Student: The target is an inovirus Gp2 family protein from Pseudomonadaceae, possibly just one domain of it.

Target sequence: IYEHLERLHDVTIAAMARYPRVFAFRFDLHLPKGISMPAEAYTNEVVSRFNAAIKLMVRSARQSARAVNRYAPETDLYWMWTREEGDDSQHYHFVMLVNKDAFHTLGRFNSKRDNLYTRIARAWSGALRIPYGEYKGLVHVPTGAVYYLSREEDSELKEFFYRASYMCKARSKVFGHGFQVMNSSRFGRSL

Starting binder, a 63-residue minibinder: MSKLAELLVRYFRLKIRRRGSDGSDEAVVRRELRPNSPPSILAKRAGIDPAEFMRLLKEPPRR

A model of the two together, with the target as the first chain:
């Protein structure tokens, strides 16, 4: 879908214009299997809650970093999601881009420590209004999901767009159901 | 040509395609390269001449 490809380029170019070094990563968000969720969980309200929660968690992490080092880098979140319909529930494909100087890895998925992955997982569990860790498979990180995008070293840029453009395909996207199938951060854009 | 320049050319082609027949290709590129726009910031930092994009957009599509 050209609109989705255009938006992916907009978000990526905005992040790279903002930060000399960008950490980009992809992940998928799923609803729990084998239970009925409240009706609102099948709307896009849950992804709106996720975005609000992860933004707050990242802001808190950077505030804590600045309490230790007043020159600690800050970051905004640049993001795009698309919605696909599965057998029982929707799922979301995400691309996120951040200042690499602030975050350069997702961290260990099974860590007891706070890292970017555990923040994503907690934000999503919170958005679904379920306890963190109660369900498996809510956050999936695909193979080849992380990229460093730099103005001066652009070797990963082609692979990033090749992989990220998968979320822009028309497969499984259905129009006319009243659900928005794509949204993104809008830093530095008009129209 | 650098991969960043290729990204910007693809970006402009998407903008031209999404606009349909409204306005010229030159007008689309000029608007996207307005001062302090994200594409103009990247082009400037990459040392890429705005006129070169117009030349590259007129070339036939490659591979």
């Amino acid at each position: 879908i050209y609109e989705h490809l255009e938006r992916l380029h907009d978000v990526t170019i905005a992040a790279m214009a903002r930060y000399p070094r960008v950490f980009a990563f992809r992940f998928d968000l799923h609803l729990p299997k084998g239970i009925s969720m409240p009706a609102e969980a099948y709307t896009n309200e849950v992804v709106s809650r996720f975005n609000a929660a992860i933004k707050l968690m990242v802001r808190s992490a950077r505030q804590s970093a600045r309490a230790v080092n007043r020159y600690a880098p800050e970051t905004d979140l640049y993001w795009m999601w698309t919605r696909e319909e599965g057998d029982d529930s929707q799922h979301y494909h995400f691309v996120m881009l951040v200042n690499k100087d602030a975050f350069h890895t997702l961290g260990r998925f099974n860590s007891k420590r706070d890292n970017l992955y555990t923040r994503i997982a907690r934000a999503w569990s919170g958005a679904l209004r379920i306890p963190y860790g109660e369900y498996k498979g809510l956050v999936h990180v695909p193979t080849g999901a992380v990229y460093y995008l730099s103005r001066e070293e652009d070797s990963e840029l082609k692979e990033f767009f090749y992989r990220a453009s998968y979320m822009c395909k028309a497969r499984s996207k259905v129009f006319g159901h009243g659900f928005q199938v794509m949204n993104s951060s809008r830093f530095g854009r008009s129209l | 040509m650098s991969k960043l320049a290729e990204l910007l050319v693809r970006y402009f082609r998407l903008k031209i395609r999404r606009r349909g027949s409204d306005g010229s290709d030159e007008a689309v590129v000029r608007r996207e390269l307005r001062p302090n726009s994200p594409p103009s910031i990247l082009a400037k930092r990459a040392g890429i001449d705005p006129a070169e994009f117009m030349r590259l957009l007129k070339e036939p599509p490659r591979r």

Where does it sit?

Tutor: Its first and third helices lie against the target's helix running from Y2 to A17, a loop carrying R151 and D154, and a helix carrying L157 and F161. All structures and binding effects here are computed, not measured.

Student: The first trial changes K to I at position 15 and R to Y at position 45. K15 forms salt bridges with the target's E6 and D10, while R45 lies against its like-charged R151. What happens?

Tutor: The pair ranks far lower, with no reliable binding pose. Isoleucine cannot form those salt bridges, a plausible cause, though tyrosine may share the blame.

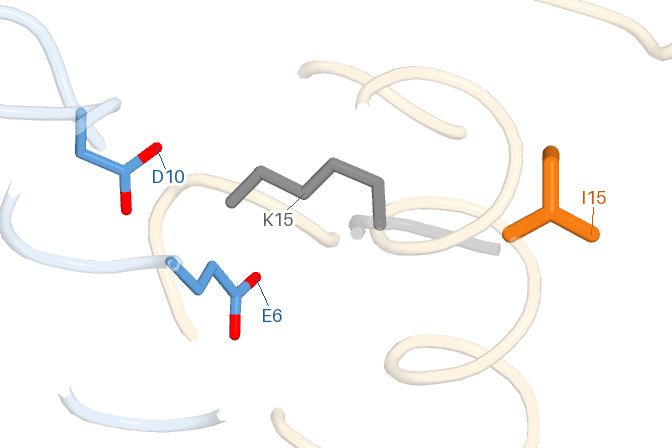
K to I at position 15, overlaid on the earlier pose near target E6 and D10, with the old side chain gray, the new one orange and target residues blue. Throughout, dashed lines are the polar contacts of just the one model drawn; the description keeps to bonds found in a majority of the models.

Student: What about L to A at position 42? The leucine rests on the target's I13, M16, A17 and R151.

Tutor: That alone is expected to reduce affinity sharply, and no convincing complex emerges. Alanine's methyl group probably leaves this largely hydrophobic patch unfilled.

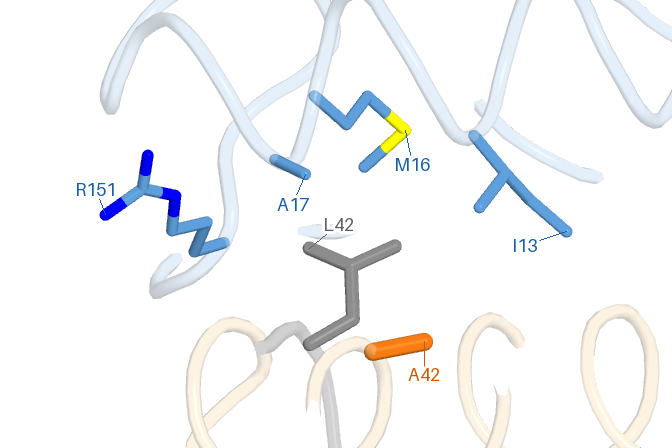
L to A at position 42, overlaid on the earlier pose near target I13, M16, A17 and R151.

Student: Next come K to E at position 3, L to M at positions 4 and 7, and R to D at position 10. K3 and L4 make backbone hydrogen bonds to the target's D154, L7 touches its I13, L157 and F161, and R10 grazes its H9 and F161.

Tutor: This comes out ahead in the prediction and becomes the incumbent. Both bonds to D154 persist. E3 also reaches the target's S155, L157 and K158, hydrogen bonding to the backbone of the last two. M4 adds the target's R151, and M7 trades L157 for M16. Glutamate can accept hydrogen bonds from backbone amides where lysine cannot, which may help, but no mutation is isolated.

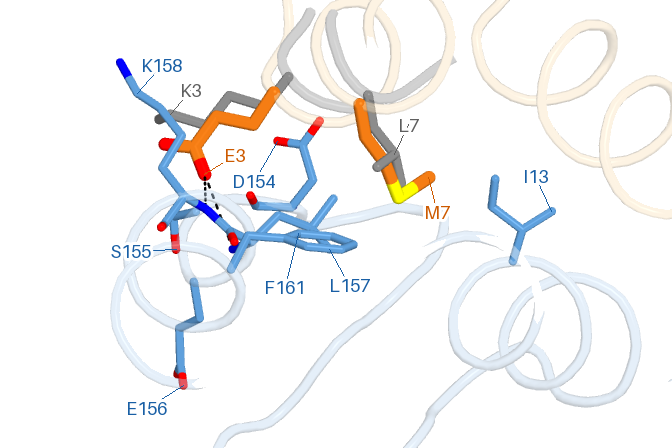
K to E at position 3 and L to M at position 7, with target I13, D154, L157, K158 and F161.

Student: Now take E to K at position 3, M to K at position 7, L to Y at position 42 and R to M at position 62. The first three hold the contacts just described; R62 has no lasting partner.

Tutor: The set is predicted to be strongly deleterious, leaving the pose uncertain. Losing the glutamate's hydrogen bonds, burying a lysine or crowding position 42 could each contribute.

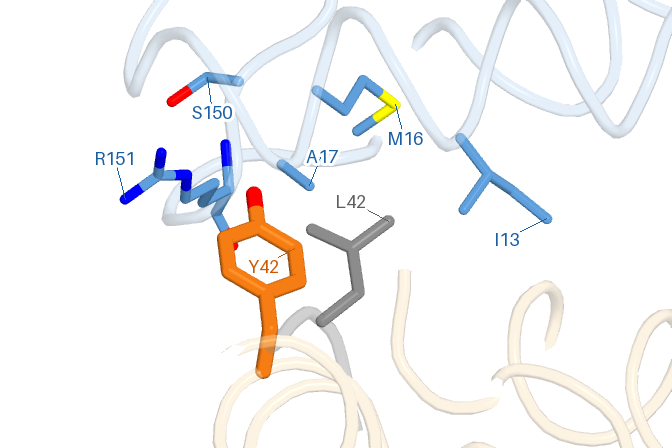
L to Y at position 42, overlaid on the earlier pose near target I13, M16, A17 and R151.

Student: And P to F at position 38, where proline meets the target's I13, A14 and F187?

Tutor: It ranks lower. The ring gains the target's A17, R189 and S190 but leaves I13. Compact proline may simply seat the third helix better, despite touching less.

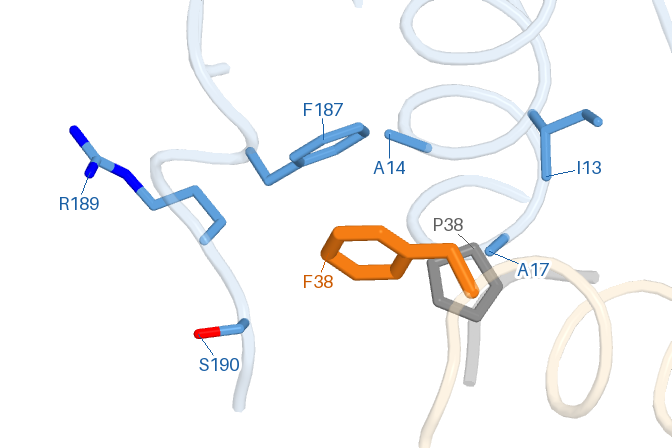
P to F at position 38, with target I13, A14, A17, F187, R189 and S190.

Student: How about M to R at position 7 with I to A at position 41? M7 covers the target's I13, M16 and F161, and I41 its A17.

Tutor: They come out far behind, and the binder has no dependable placement. Arginine brings charge to a hydrophobic surface while alanine strips away packing; either might be responsible.

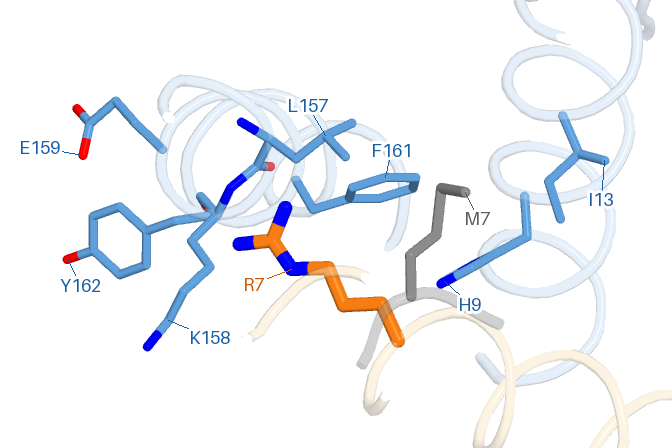
M to R at position 7, overlaid on the earlier pose near target I13, L157 and F161.

Student: Suppose we change L to F at position 42, over the target's I13, M16, A17 and R151.

Tutor: That is expected to reduce affinity. Phenylalanine keeps the first three contacts but loses R151, and the binder's Y11 loses its hydrogen bond to the target's D10. Since alanine also fares worse, this patch seems to want leucine's size and shape.

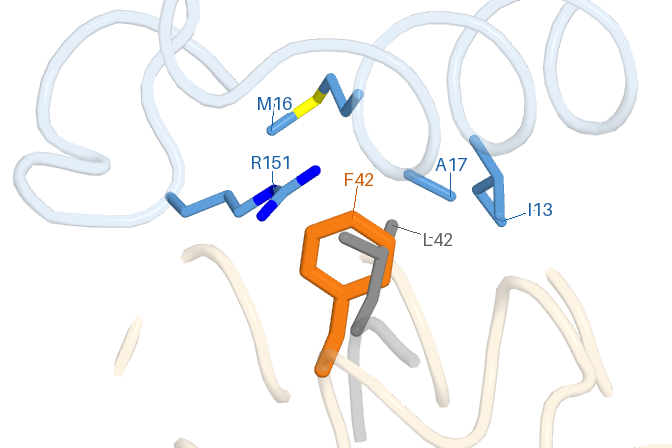
L to F at position 42, with target I13, M16, A17 and R151.

Student: What of L to V at position 8? L8 only brushes the target's I13.

Tutor: The mutation is predicted to be deleterious. Valine makes no persistent target contact, but so small a loss explains little. Its branching near the backbone may suit the helix less well.

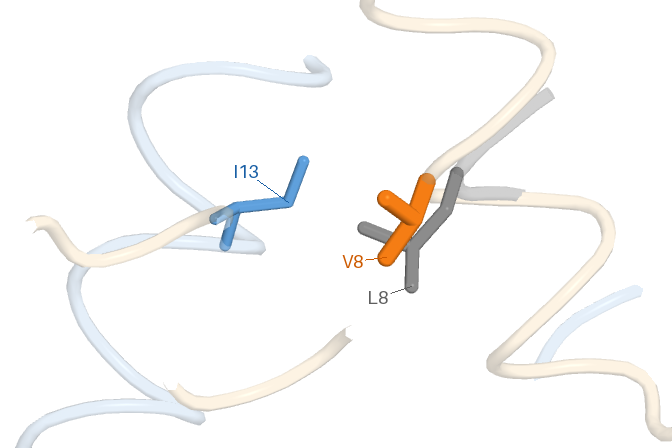
L to V at position 8, with target I13.

Student: Then E to R at position 3 and M to H at position 4. Both old residues bond to the target's D154; E3 also holds the backbone of L157 and K158, and M4 touches R151.

Tutor: This ranks far below the incumbent, without a trustworthy pose. Arginine cannot replace glutamate as an acceptor. Yet the starting design docks with lysine there, so positive charge alone is an incomplete explanation, and histidine may matter.

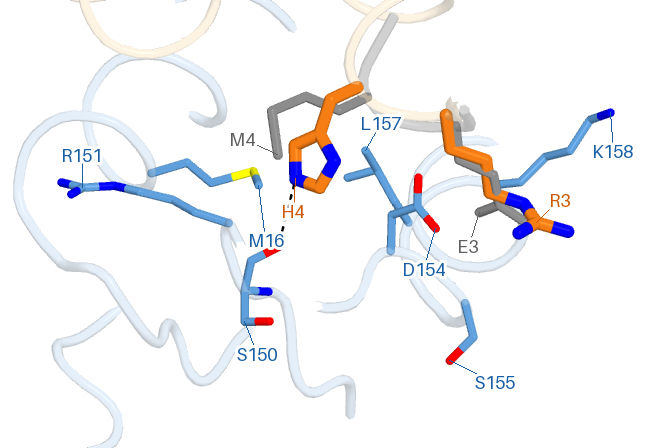
E to R at position 3 and M to H at position 4, with target R151, D154, L157 and K158.

Student: Consider L to T at position 14, P to D at position 39, L to V at position 42 and R to H at position 62. L14 lies on the target's Y2, L5, E6 and H9, P39 and L42 share its I13, and R62 is free.

Tutor: A large drop in affinity is expected, and the docking is unresolved. Shortening two leucines and putting an acid beside I13 probably erodes hydrophobic packing, though the effects cannot be separated.

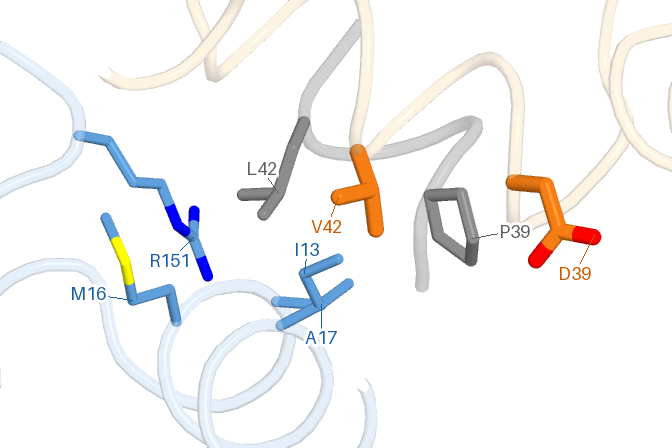
L to V at position 42 and P to D at position 39, overlaid on the earlier pose near target I13, M16, A17 and R151.

Student: What about M to Y at position 7 and V to L at position 9? M7 sits against the target's I13, M16 and F161; V9 has no regular contact.

Tutor: The two come out well behind, with no settled pose. A rigid tyrosine may not fit where flexible methionine does, although an effect of L9 on the fold is possible.

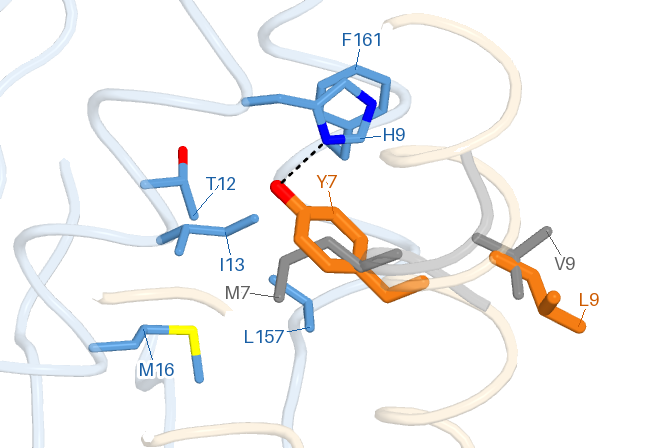
M to Y at position 7 and V to L at position 9, with target H9, I13, M16 and F161.

Student: And S to P at position 2 with R to M at position 17? S2 skims the target's D154, and R17 leans on its Y2.

Tutor: Together they are predicted to be neutral, so the incumbent stays. P2 loses the faint contact, while M17 still meets the target's Y2. A long aliphatic chain may suffice against that ring.

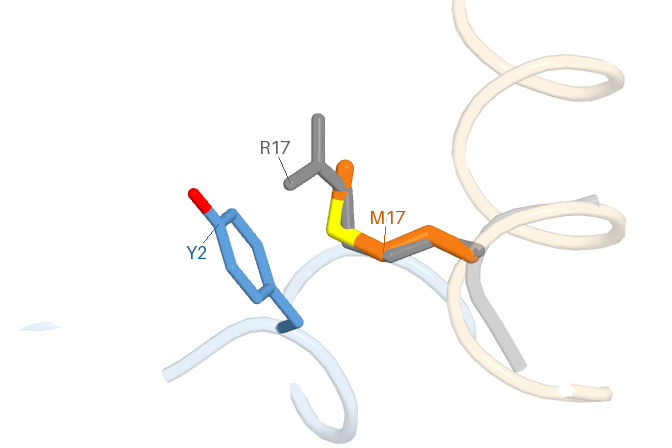
R to M at position 17, with target Y2.

Student: Next is F to L at position 12, where phenylalanine makes no sustained contact with the target.

Tutor: It ranks higher and is carried forward. Leucine stays off the target too, and the binder's Y11 even loses its hold on the target's D10. The contacts don't explain the gain; better packing within the binder is one guess.

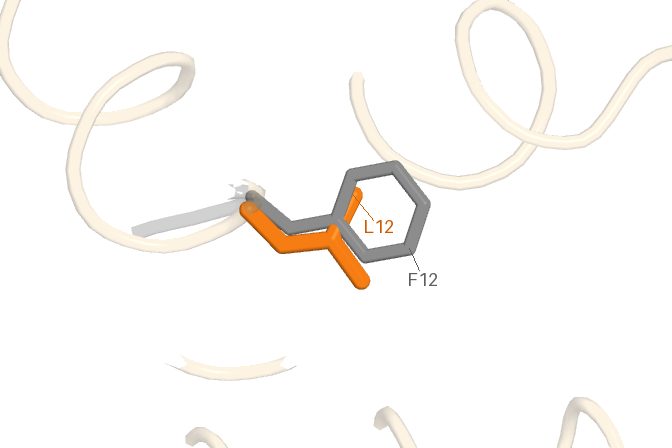
F to L at position 12, with no target residue close enough to draw.

Student: Now L to H at position 14, R to W at position 17, R to H at position 18 and P to W at position 38. L14 and R17 share the target's Y2, R18 forms a salt bridge with its E6, and P38 touches its I13 and A17.

Tutor: These are predicted to be highly deleterious, and no clear binding mode remains. Four rings may crowd the interface, and mostly uncharged histidine is a poor substitute in a salt bridge.

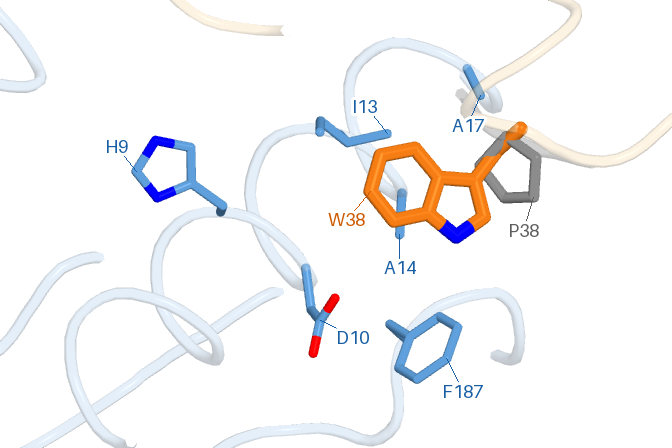
P to W at position 38, overlaid on the earlier pose near target I13, A14, A17 and F187.

Student: How about E to M at position 3, R to K at position 17, P to F at position 38 and L to Y at position 42? E3 grips the target around L157, R17 touches its Y2, and P38 and L42 share its I13.

Tutor: The combination ranks much lower, with its placement in doubt. Methionine gives up the carboxylate's hydrogen bonds, and aromatic rings at 38 and 42 have each fared worse alone, so several costs may add up.

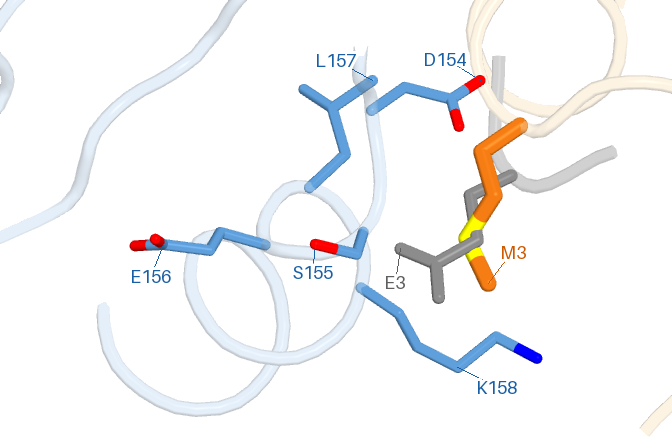
E to M at position 3, with target D154, S155, L157 and K158.

Student: Take R to Q at position 45 and P to V at position 50. R45 presses against the target's positive R151, while P50 is off the interface.

Tutor: This is expected to enhance affinity and becomes the incumbent. Q45 still touches R151, and V50 makes no stable target contact. The binder's M7, Y11 and L42 regain the target's M16, D10 and A17 respectively, while M4 and R18 lose some packing. Relief of charge repulsion is a likely reason, but valine could also help the fold.

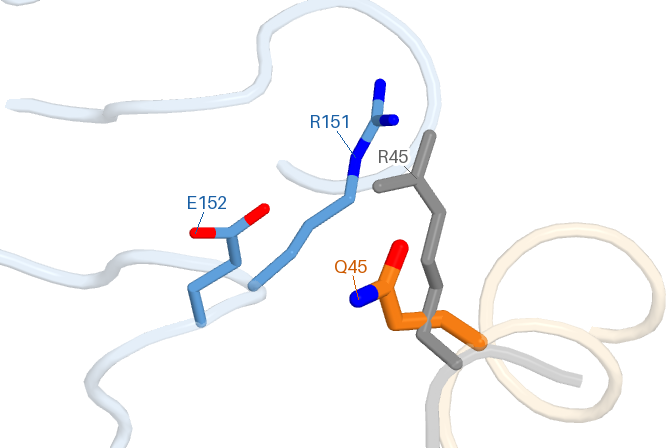
R to Q at position 45, with target R151 and E152.

Student: What about S to R at position 2, E to F at position 6, D to S at position 10 and K to H at position 15? S2 and the binder's D10 barely reach the target. The binder's E6 pairs with the target's K158, and K15 with the target's E6 and D10.

Tutor: They come out far behind in the prediction, with no credible pose. Removing salt bridges at both ends of the site is the likeliest explanation.

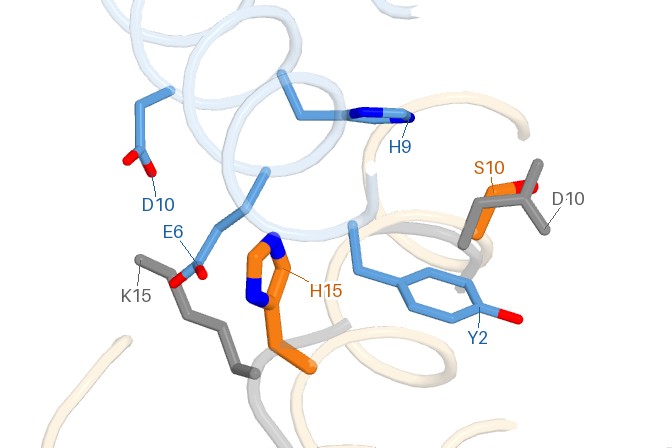
K to H at position 15 and D to S at position 10, overlaid on the earlier pose near target Y2, E6, H9 and D10.

Student: And M to F at position 7, K to L at position 15, P to L at position 38 and L to E at position 42? M7, P38 and L42 surround the target's I13, and K15 bridges its E6 and D10.

Tutor: This ranks far lower, and the binder adopts a different pose. F7, L38 and E42 all move to the target's Y162, with E42 hydrogen bonding to it and Y166, while L15 finds no partner. Losing the salt bridges and bringing an acid to the hydrophobic patch probably disfavors the original site.

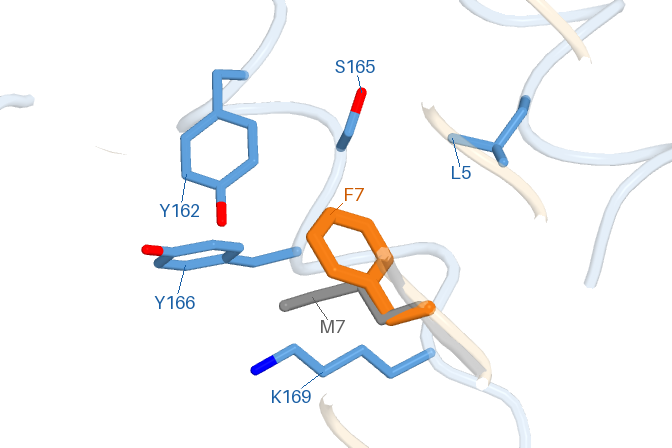
M to F at position 7, with the old binder overlaid on the new pose near target Y162, S165, Y166 and K169.

Student: Which design is best overall?

Tutor: The one carrying E3, M4, M7, D10, L12, Q45 and V50. It ranks far higher than the start, with a confidently predicted interface.

Final sequence: MSEMAEMLVDYLRLKIRRRGSDGSDEAVVRRELRPNSPPSILAKQAGIDVAEFMRLLKEPPRR

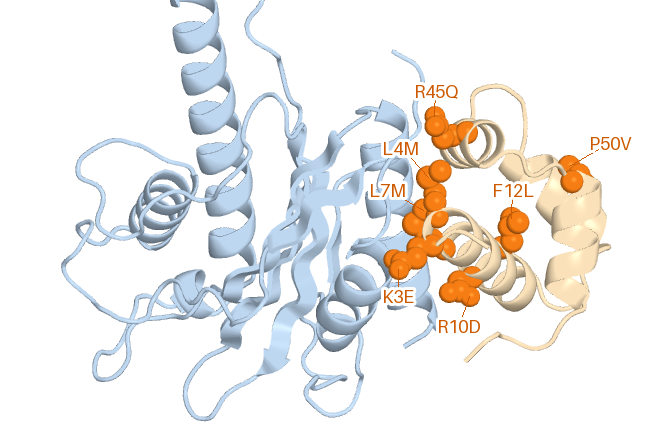
The whole final complex, with the target pale blue, the binder pale orange and side chains that differ from the start as orange spheres.

Student: So what does this target want from a binder?

Tutor: The predictions favor close hydrophobic packing around the target's I13, M16, A17 and F161, supplied by the binder's M7, Y11, P38, P39, I41 and L42, with L14 extending toward the target's L5. Single mutations give the firmest evidence: leucine at 42, proline at 38, and leucine at the supporting positions 8 and 12.

Around that center, the predictions favor matched polar groups, though this evidence comes from combined mutations. The binder's E3 caps the target's helix at L157 and K158, its E6 pairs with K158, K15 and R18 face the target's acidic E6, and neutral Q45 sits beside R151.

They disfavor shrinking position 42, placing aromatic rings at 38 or 42, and probably putting charges or rings at 7 or removing the charge at 15.